# Mutating a minibinder against a Rhodococcus PAS fold-4 protein

The binder covered one face of a helix, and a neighbouring loop, on a PAS fold-4 domain-containing protein from Rhodococcus. The helix offered a tyrosine amid charged and polar side chains, while the loop offered a proline and exposed backbone.

Target sequence: MTPHTPDFQAIFEQAPVNYVVVDNDYRIVAATNGYLAMAMRTRDALIGQNIFEAFPDNPNDPEAKGTQALKYGIEQARQTGKAEWLPGAVRYPIARPEEQGGGYEERWFRALNAPIFDTDGNVAYVIHGNEDVTDSTDSVA

Starting binder, 79 residues: MKIIEITRKEFLELLEKSPEAYKDFSDAEELLEYKLKKLDESGSGIDFIPFTIDGKVVGDLVIQYENGKPRYFLMKDDN

In silico complex, binder last:
């Protein structure tokens, strides 16, 4: 008889959402397939990395505030213990891997940050979710 | 890391301690009004000004902007 326990890893990874999960040291511990595709990264390349090192702001773009928005969202989820969307759209250009031509892809996101608690009730992880709204922000005639 | 909601007055007082942040403006209030205008125009709901002391970043001043109403925060490392 096969186990009745669902394959929660597969369920998470294949969910139709763009989620990444960080621990309390900002290290990436999990990501959905959608997040990997949006971010132009493989799971093996991301797991274990500090999320700010994985997705640095473009140093030549003084208006790039993606890492500050990411840190704010993660920290407000940890501090409040509540899932919240950041207000409005957040600009976060994403570095393209060198084998894909380098540079940065222009991206705008609705950003959700949700805490995950351990059995003691402490925040152990934060889910950071992205809804890519780049085309919506670019649709001005 | 700690996020503290602050008043507009407190925000400006802290911004005035980071003169590099508004060096291209006549004062800290002119920078703040510029940022609020840009948030309103862009549809972005959040912006950041690095908070520096003696040239070292010690945190961020944060503006949340939603439905024409700003909220202000300080995001800094714990003591």
């Amino acid at each position: 008889m096969t186990p009745h326990t669902p394959d929660f890893q597969a369920i998470f990874e294949q969910a139709p959402v763009n989620y990444v999960v960080v621990d309390n040291d900002y290290r990436i511990v999990a990501a959905t397939n959608g997040y990997l595709a949006m971010a132009m990264r493989t799971r093996d390349a991301l797991i274990g990395q500090n999320i700010f090192e994985a997705f640095p702001d473009n140093p030549n773009d003084p208006e790039a505030k993606g890492t500050q928005a990411l840190k704010y969202g993660i920290e407000q989820a940890r501090q409040t213990g509540k899932a919240e969307w950041l207000p409005g759209a957040v600009r976060y250009p994403i570095a393209r891997p060198e084998e894909q031509g380098g540079g940065y892809e222009e991206r705008w996101f609705r950003a959700l940050n949700a805490p995950i608690f351990d059995t003691d009730g402490n925040v152990a992880y934060v889910i950071h979710g992205n809804e890519d709204v780049t085309d919506s922000t670019d649709s001005v005639a | 890391m700690k996020i503290i909601e602050i008043t507009r007055k407190e925000f400006l007082e802290l911004l005035e301690k980071s003169p590099e942040a508004y060096k291209d403006f006549s004062d800290a209030e002119e920078l703040l009004e510029y940022k609020l205008k840009k948030l309103d125009e862009s549809g972005s709901g959040i912006d950041f000004i690095p908070f520096t002391i003696d040239g070292k970043v010690v945190g961020d001043l944060v503006i949340q902007y939603e439905n024409g109403k700003p909220r202000y925060f300080l995001m800094k490392d714990d003591n």

The binder laid its strands across the target helix, from K65 to Q79, and its second strand ran beside the target loop at P87 to A89. All structures and rankings here were predictions, with no experiment to support them.

Each variant was built on the reference, the best design up to that point, and compared with it. Mutations are always in the binder, and the residues they contact belong to the target.

## 1. I3N/I46Y

I3, in the first strand, lay against Y72, E75 and Q76, and I46, in the second, also touched Y72. The variant was far inferior by the score and was dropped. N3 formed hydrogen bonds to Q76 and the Y72 backbone, while Y46 left Y72 for L86 and P87. The new bonds probably could not compensate for removing two aliphatic side chains from around the tyrosine.

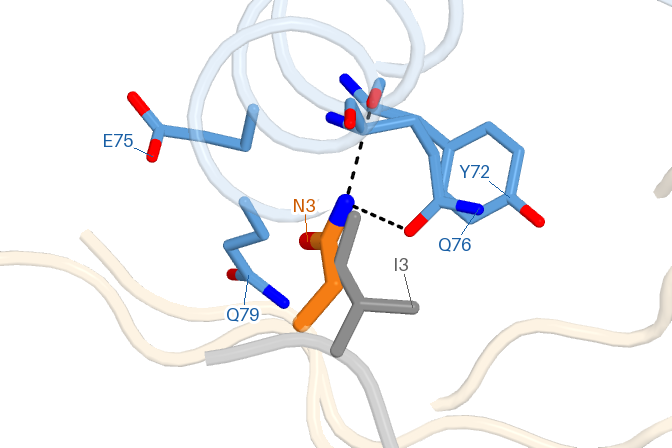
I3N beside target Y72, E75, Q76 and Q79, with the old side chain gray, the new one orange and target residues blue. In every panel, a dashed line is a polar contact in that particular model; the text goes by what most predictions agree on, which may be fewer bonds.

## 2. S42R/P50D

S42, in the second helix, had no stable partner, and P50, in the second strand, only grazed Q68. By the score this pair was superior, and it became the reference. R42 hydrogen-bonded to the A89 backbone and rested against W108, and D50 hydrogen-bonded to Q68, although binder D47 lost its salt bridge to target K65. Arginine has the reach and flat polar tip for such a site, but either mutation could have supplied the gain.

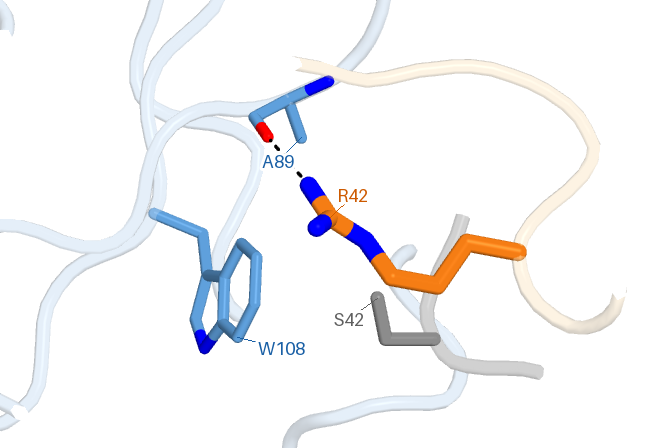
S42R with target A89 and W108.

## 3. D60L/Y65R

In the third strand, D60 hydrogen-bonded to Q68 and Y65 brushed P87. The score was essentially unchanged, so the reference stayed. L60 touched Q68 without the bond, and R65 found no lasting partner. Binder R42 lost its bond to target A89, but binder S44 and G45 bonded to the loop backbone, perhaps compensating.

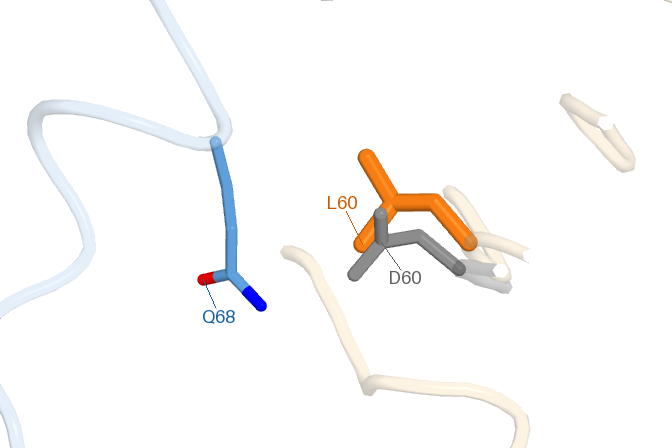
D60L next to target Q68.

## 4. I3W/G45Y

I3 sat on the target helix, and G45, in the second strand, lay lightly against P87 and G88. This variant proved far inferior by the score and was discarded. W3 reached Q79 and T80 but left E75, Y45 pressed on P87 and G88, and binder R42 lost both its contacts. The added bulk may have displaced the binder from the loop.

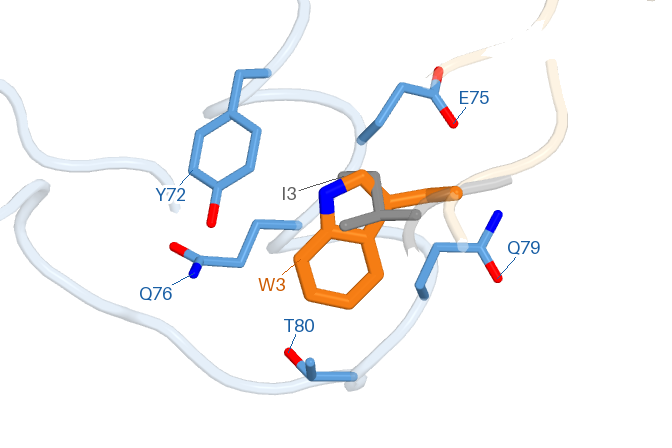
I3W among target Y72, E75, Q76, Q79 and T80.

## 5. T52I/Q64V

T52 made no steady contact, whereas Q64, in the third strand, hydrogen-bonded to Y72 and touched P87. The variant was level with the reference by the score and was not kept. I52 also stayed clear of the target, V64 leaned on Y72, and binder R42 left target W108. Nonpolar contact with the tyrosine apparently could replace the hydrogen bond.

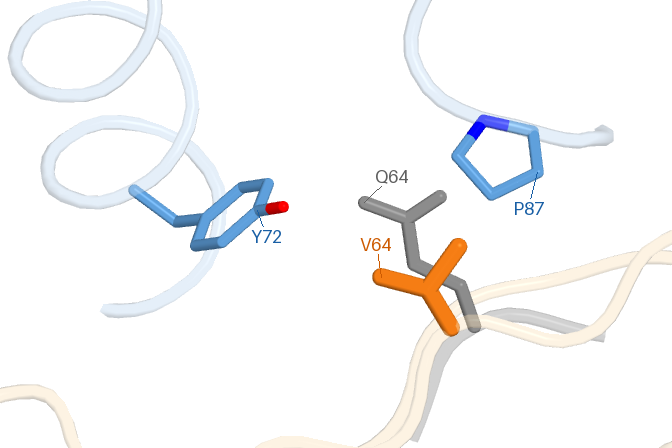
Q64V with target Y72 and P87.

## 6. M1W/Y65D

The N-terminal M1 rested on K71 and E75, and Y65 skimmed P87. The score marked the pair as inferior, and it was set aside. W1 kept both partners and added a backbone hydrogen bond to Q79, D65 still skimmed P87, and binder D60 gained a salt bridge to target K71. These contacts did not explain the decline.

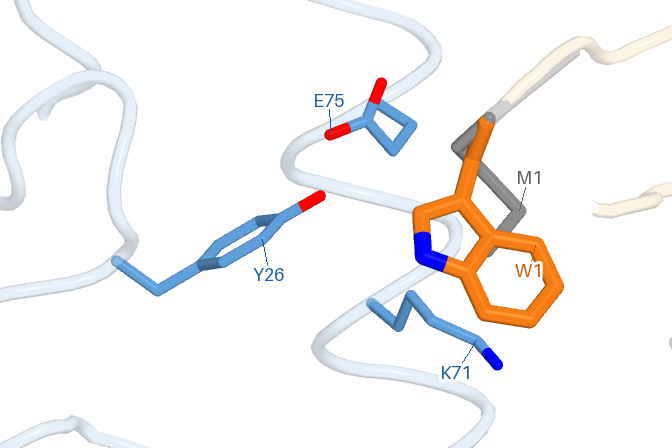
M1W near target Y26, K71 and E75.

## 7. G45Y/I46L

G45 lay just at P87 and G88, while its neighbour I46 touched Y72 and P87. The result was inferior by the score, leaving the reference in place. L46 kept both partners and added L86, and Y45 lay on P87 and G88. Binder R42 again lost A89 and W108, which pointed to the mutation shared with variant 4, G45Y.

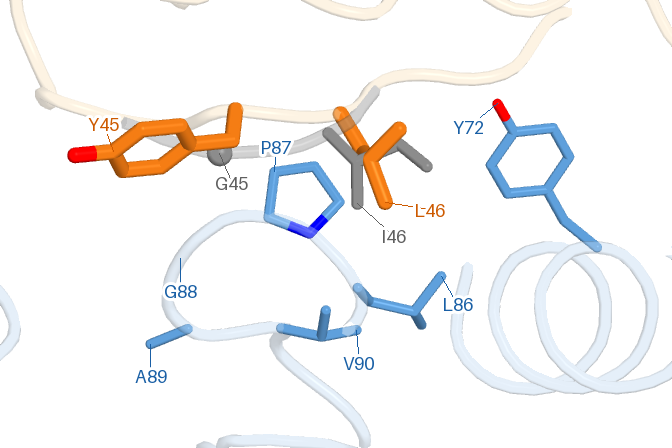
G45Y and I46L with target Y72 and the loop from L86 to V90.

## 8. I3Q/Y65Q

I3 spanned Y72, E75 and Q76, with a backbone hydrogen bond to Q79, and Y65 was marginal to P87. By the score the variant was far inferior, and it went no further. Q3 retained only Y72, while Q65 remained marginal. Binder F48 also lost its backbone bond to target K65. Position 3 was the likelier cause, since its contacts had changed much more.

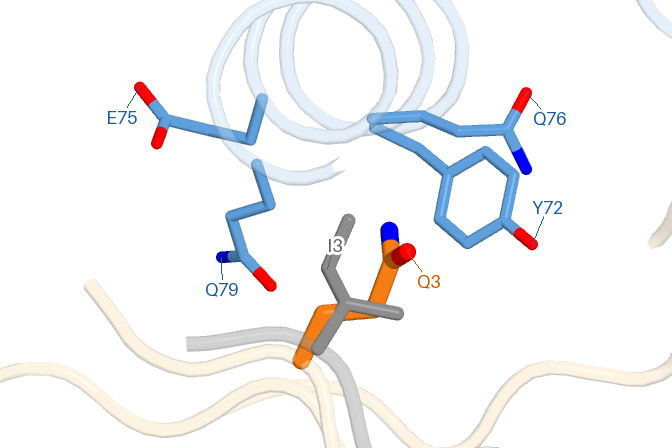
I3Q with target Y72, E75, Q76 and Q79.

## 9. A28P/Y65I

A28, in the second helix, had no regular partner, and Y65 only just reached P87. The score hardly moved, and neither mutation was retained. P28 stayed off the target and I65 brushed P87 as before, consistent with both positions being peripheral.

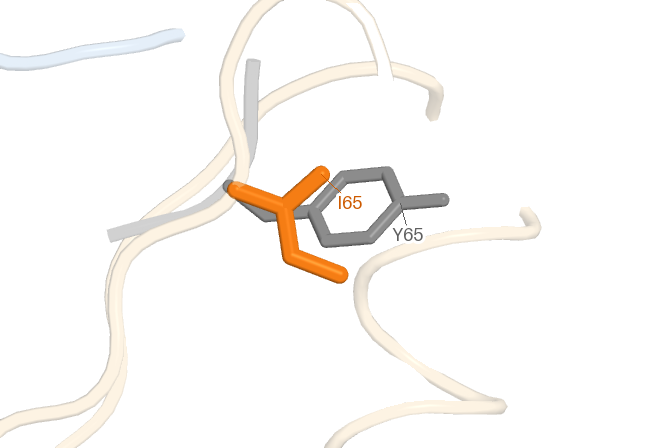
Y65I, with no target residue near enough to be drawn.

## 10. D60N/E66D

D60 hydrogen-bonded to Q68, and E66, in the third strand, lay against P87. This variant was comparable by the score, so the reference stood. N60 touched Q68 without bonding, the shorter D66 lost P87, and binder D50 also gave up its bond to target Q68. Those exposed bonds seemed to contribute little, perhaps because water could replace them.

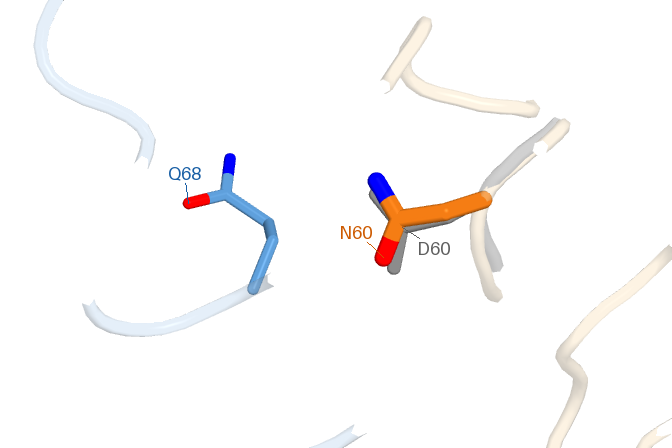
D60N beside target Q68.

## 11. F48L/Y65M

F48, in the second strand, covered K65, Q68, A69 and Y72, while Y65 grazed P87. The score showed no real difference, and the pair was not adopted. L48 kept only Q68 and A69, and M65 still grazed P87. Binder Q64 gained packing on target Y72 and a bond to Q76, which may have offset the smaller side chain.

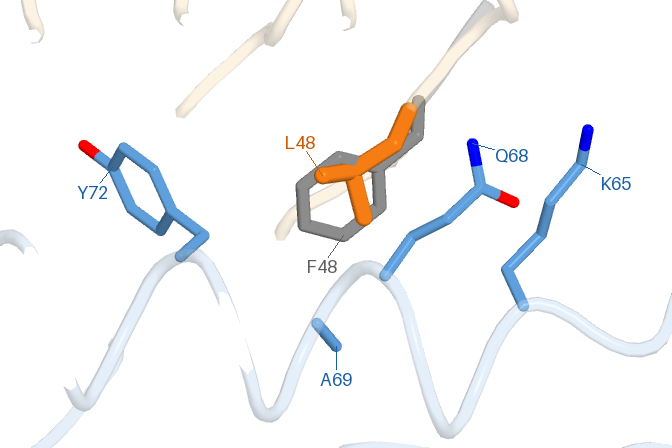
F48L against target K65, Q68, A69 and Y72.

## 12. F51L/Q64E

F51, in the second strand, had no steady target contact, and Q64 hydrogen-bonded to Y72 and touched P87. The variant was superior by the score and became the new reference. E64 kept both interactions and also lay against Y72, while binder I46 lost target P87. A carboxylate is a good acceptor for a tyrosine hydroxyl, which could explain the gain. L51 made no contact, but an effect through the binder's fold could not be excluded.

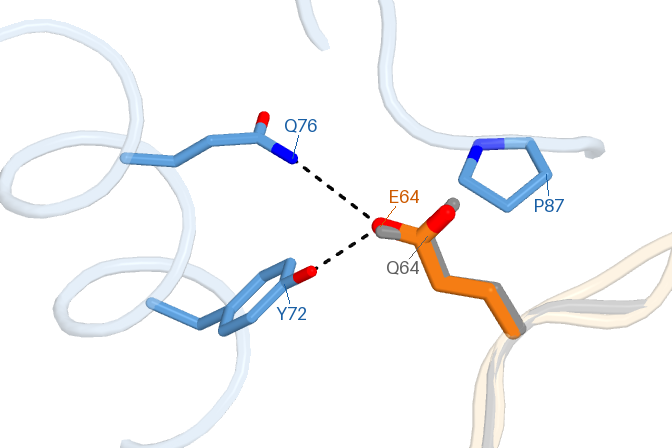
Q64E with target Y72, Q76 and P87.

## 13. S44Y/D60Q

S44, in the second strand, brushed G88, and D60 hydrogen-bonded to Q68. An inferior score kept this variant from being carried forward. Y44 lay on G88 and A89, and Q60 scarcely reached Q68. Binder R42 lost its bond to target A89, although binder D47 regained its salt bridge to target K65. Since position 60 had tolerated losing its bond, crowding at the loop was the likelier cause.

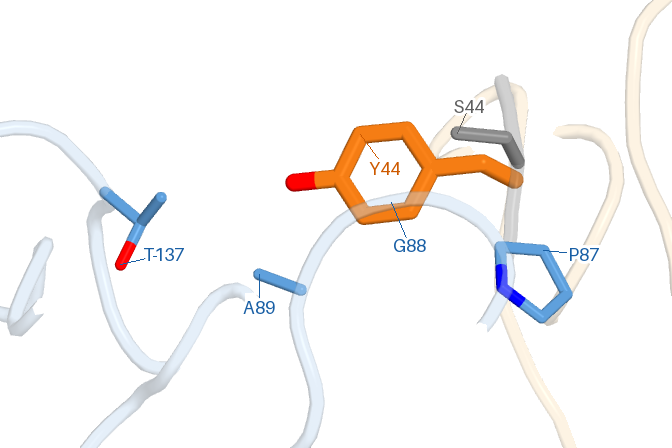
S44Y near target P87, G88, A89 and T137.

## 14. K2R/F73Y

K2, in the first strand, was at the fringe of Q79, and F73, in the fourth, at the fringe of Y72. By the score the variant matched the reference, which was retained. Both conservative replacements kept the same faint contacts, so the interface probably felt little change.

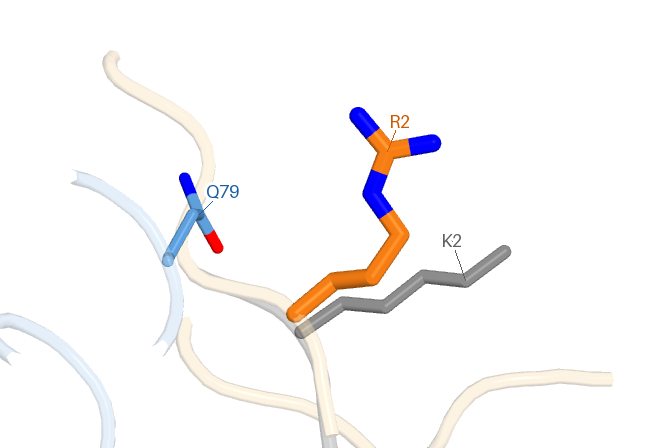
K2R beside target Q79.

## 15. I3W/G45L

I3 lay on Y72, E75 and Q76, and G45 skirted P87 and G88. The combination scored as far inferior and was rejected. W3 spread to Q79 and T80 but lost the backbone bond to Q79, and L45 pressed on the loop. Binder R42 lost both partners, and binder E66 left target P87. As in variant 4, larger side chains seemed to spoil the fit around them.

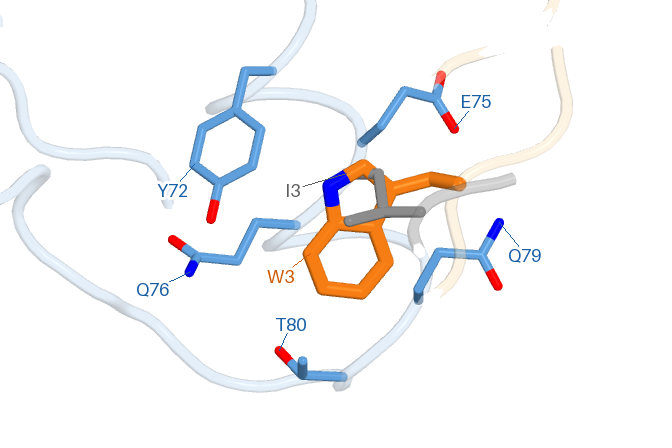
I3W against target Y72, E75, Q76, Q79 and T80.

## 16. G45L/E66N

G45 lightly touched P87 and G88, and E66 rested on P87. Even with position 3 intact, this variant was far inferior by the score and was not kept. L45 lay on P87 and G88, N66 made no contact, and binder R42 again lost A89 and W108. Losing the contact at 66 had been tolerated in variant 10, so G45L was the main suspect.

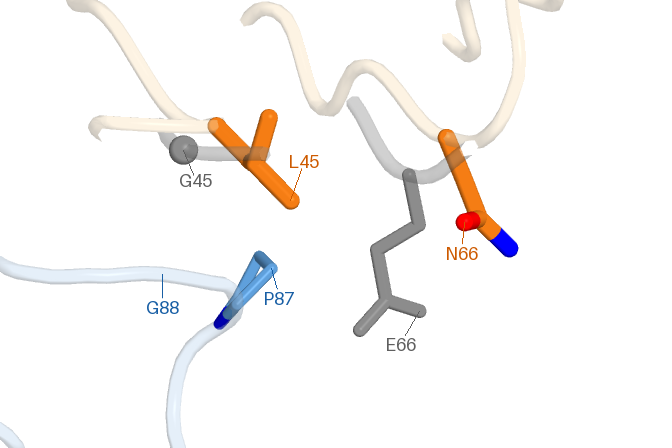
G45L and E66N with target P87 and G88.

## 17. S44L/E64F

S44 just reached G88, and E64 hydrogen-bonded to Y72 while lying between it and P87. The score placed the variant far below the reference, which remained. F64 kept the packing without the bond, and L44 pressed on P87 and G88. Binder R42 left target W108, and binder E66 left target P87. Valine had been tolerated at 64, so bulk at either position was a more plausible cause than the missing bond alone.

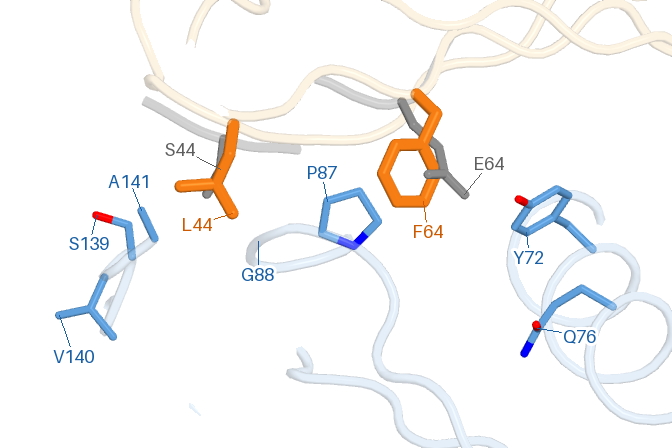
S44L and E64F near target Y72, Q76, P87, G88 and S139 to A141.

## The resulting design

The best design was variant 12, which carried S42R/P50D/F51L/Q64E. It was superior to the start by the score, and its interface was predicted with confidence.

Final binder: MKIIEITRKEFLELLEKSPEAYKDFSDAEELLEYKLKKLDERGSGIDFIDLTIDGKVVGDLVIEYENGKPRYFLMKDDN

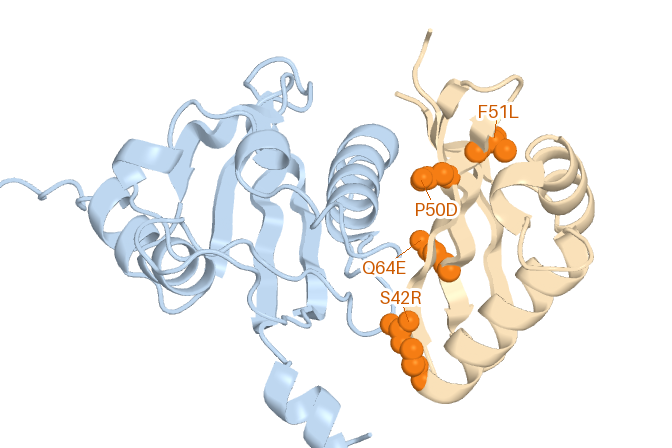
The whole final complex, with the target pale blue, the binder pale orange and side chains that differ from the start as orange spheres.

## What this target wants

The predictions favored a close, largely nonpolar fit around target Y72, supplied by binder I3, I46, F48, V62 and M75, with M1 covering target K71 and E75. Isoleucine appeared best at binder position 3, since every variant with a polar or bulky replacement was far inferior. Leucine was tolerated at 48.

At the edges, the models favored binder R42 reaching target A89 and W108, and binder E64 bonding to target Y72. Binder D50 and D60 bonded to target Q68, but those bonds appeared dispensable, and binder position 65 accepted several side chains.

The predictions argued most consistently against bulk beside the target's P87 to A89 loop, favoring glycine at binder position 45 and a small residue at 44. Every enlargement there came with an inferior score and cost binder R42 at least one contact. Because mutations always came in pairs, these preferences for individual positions remained inferences.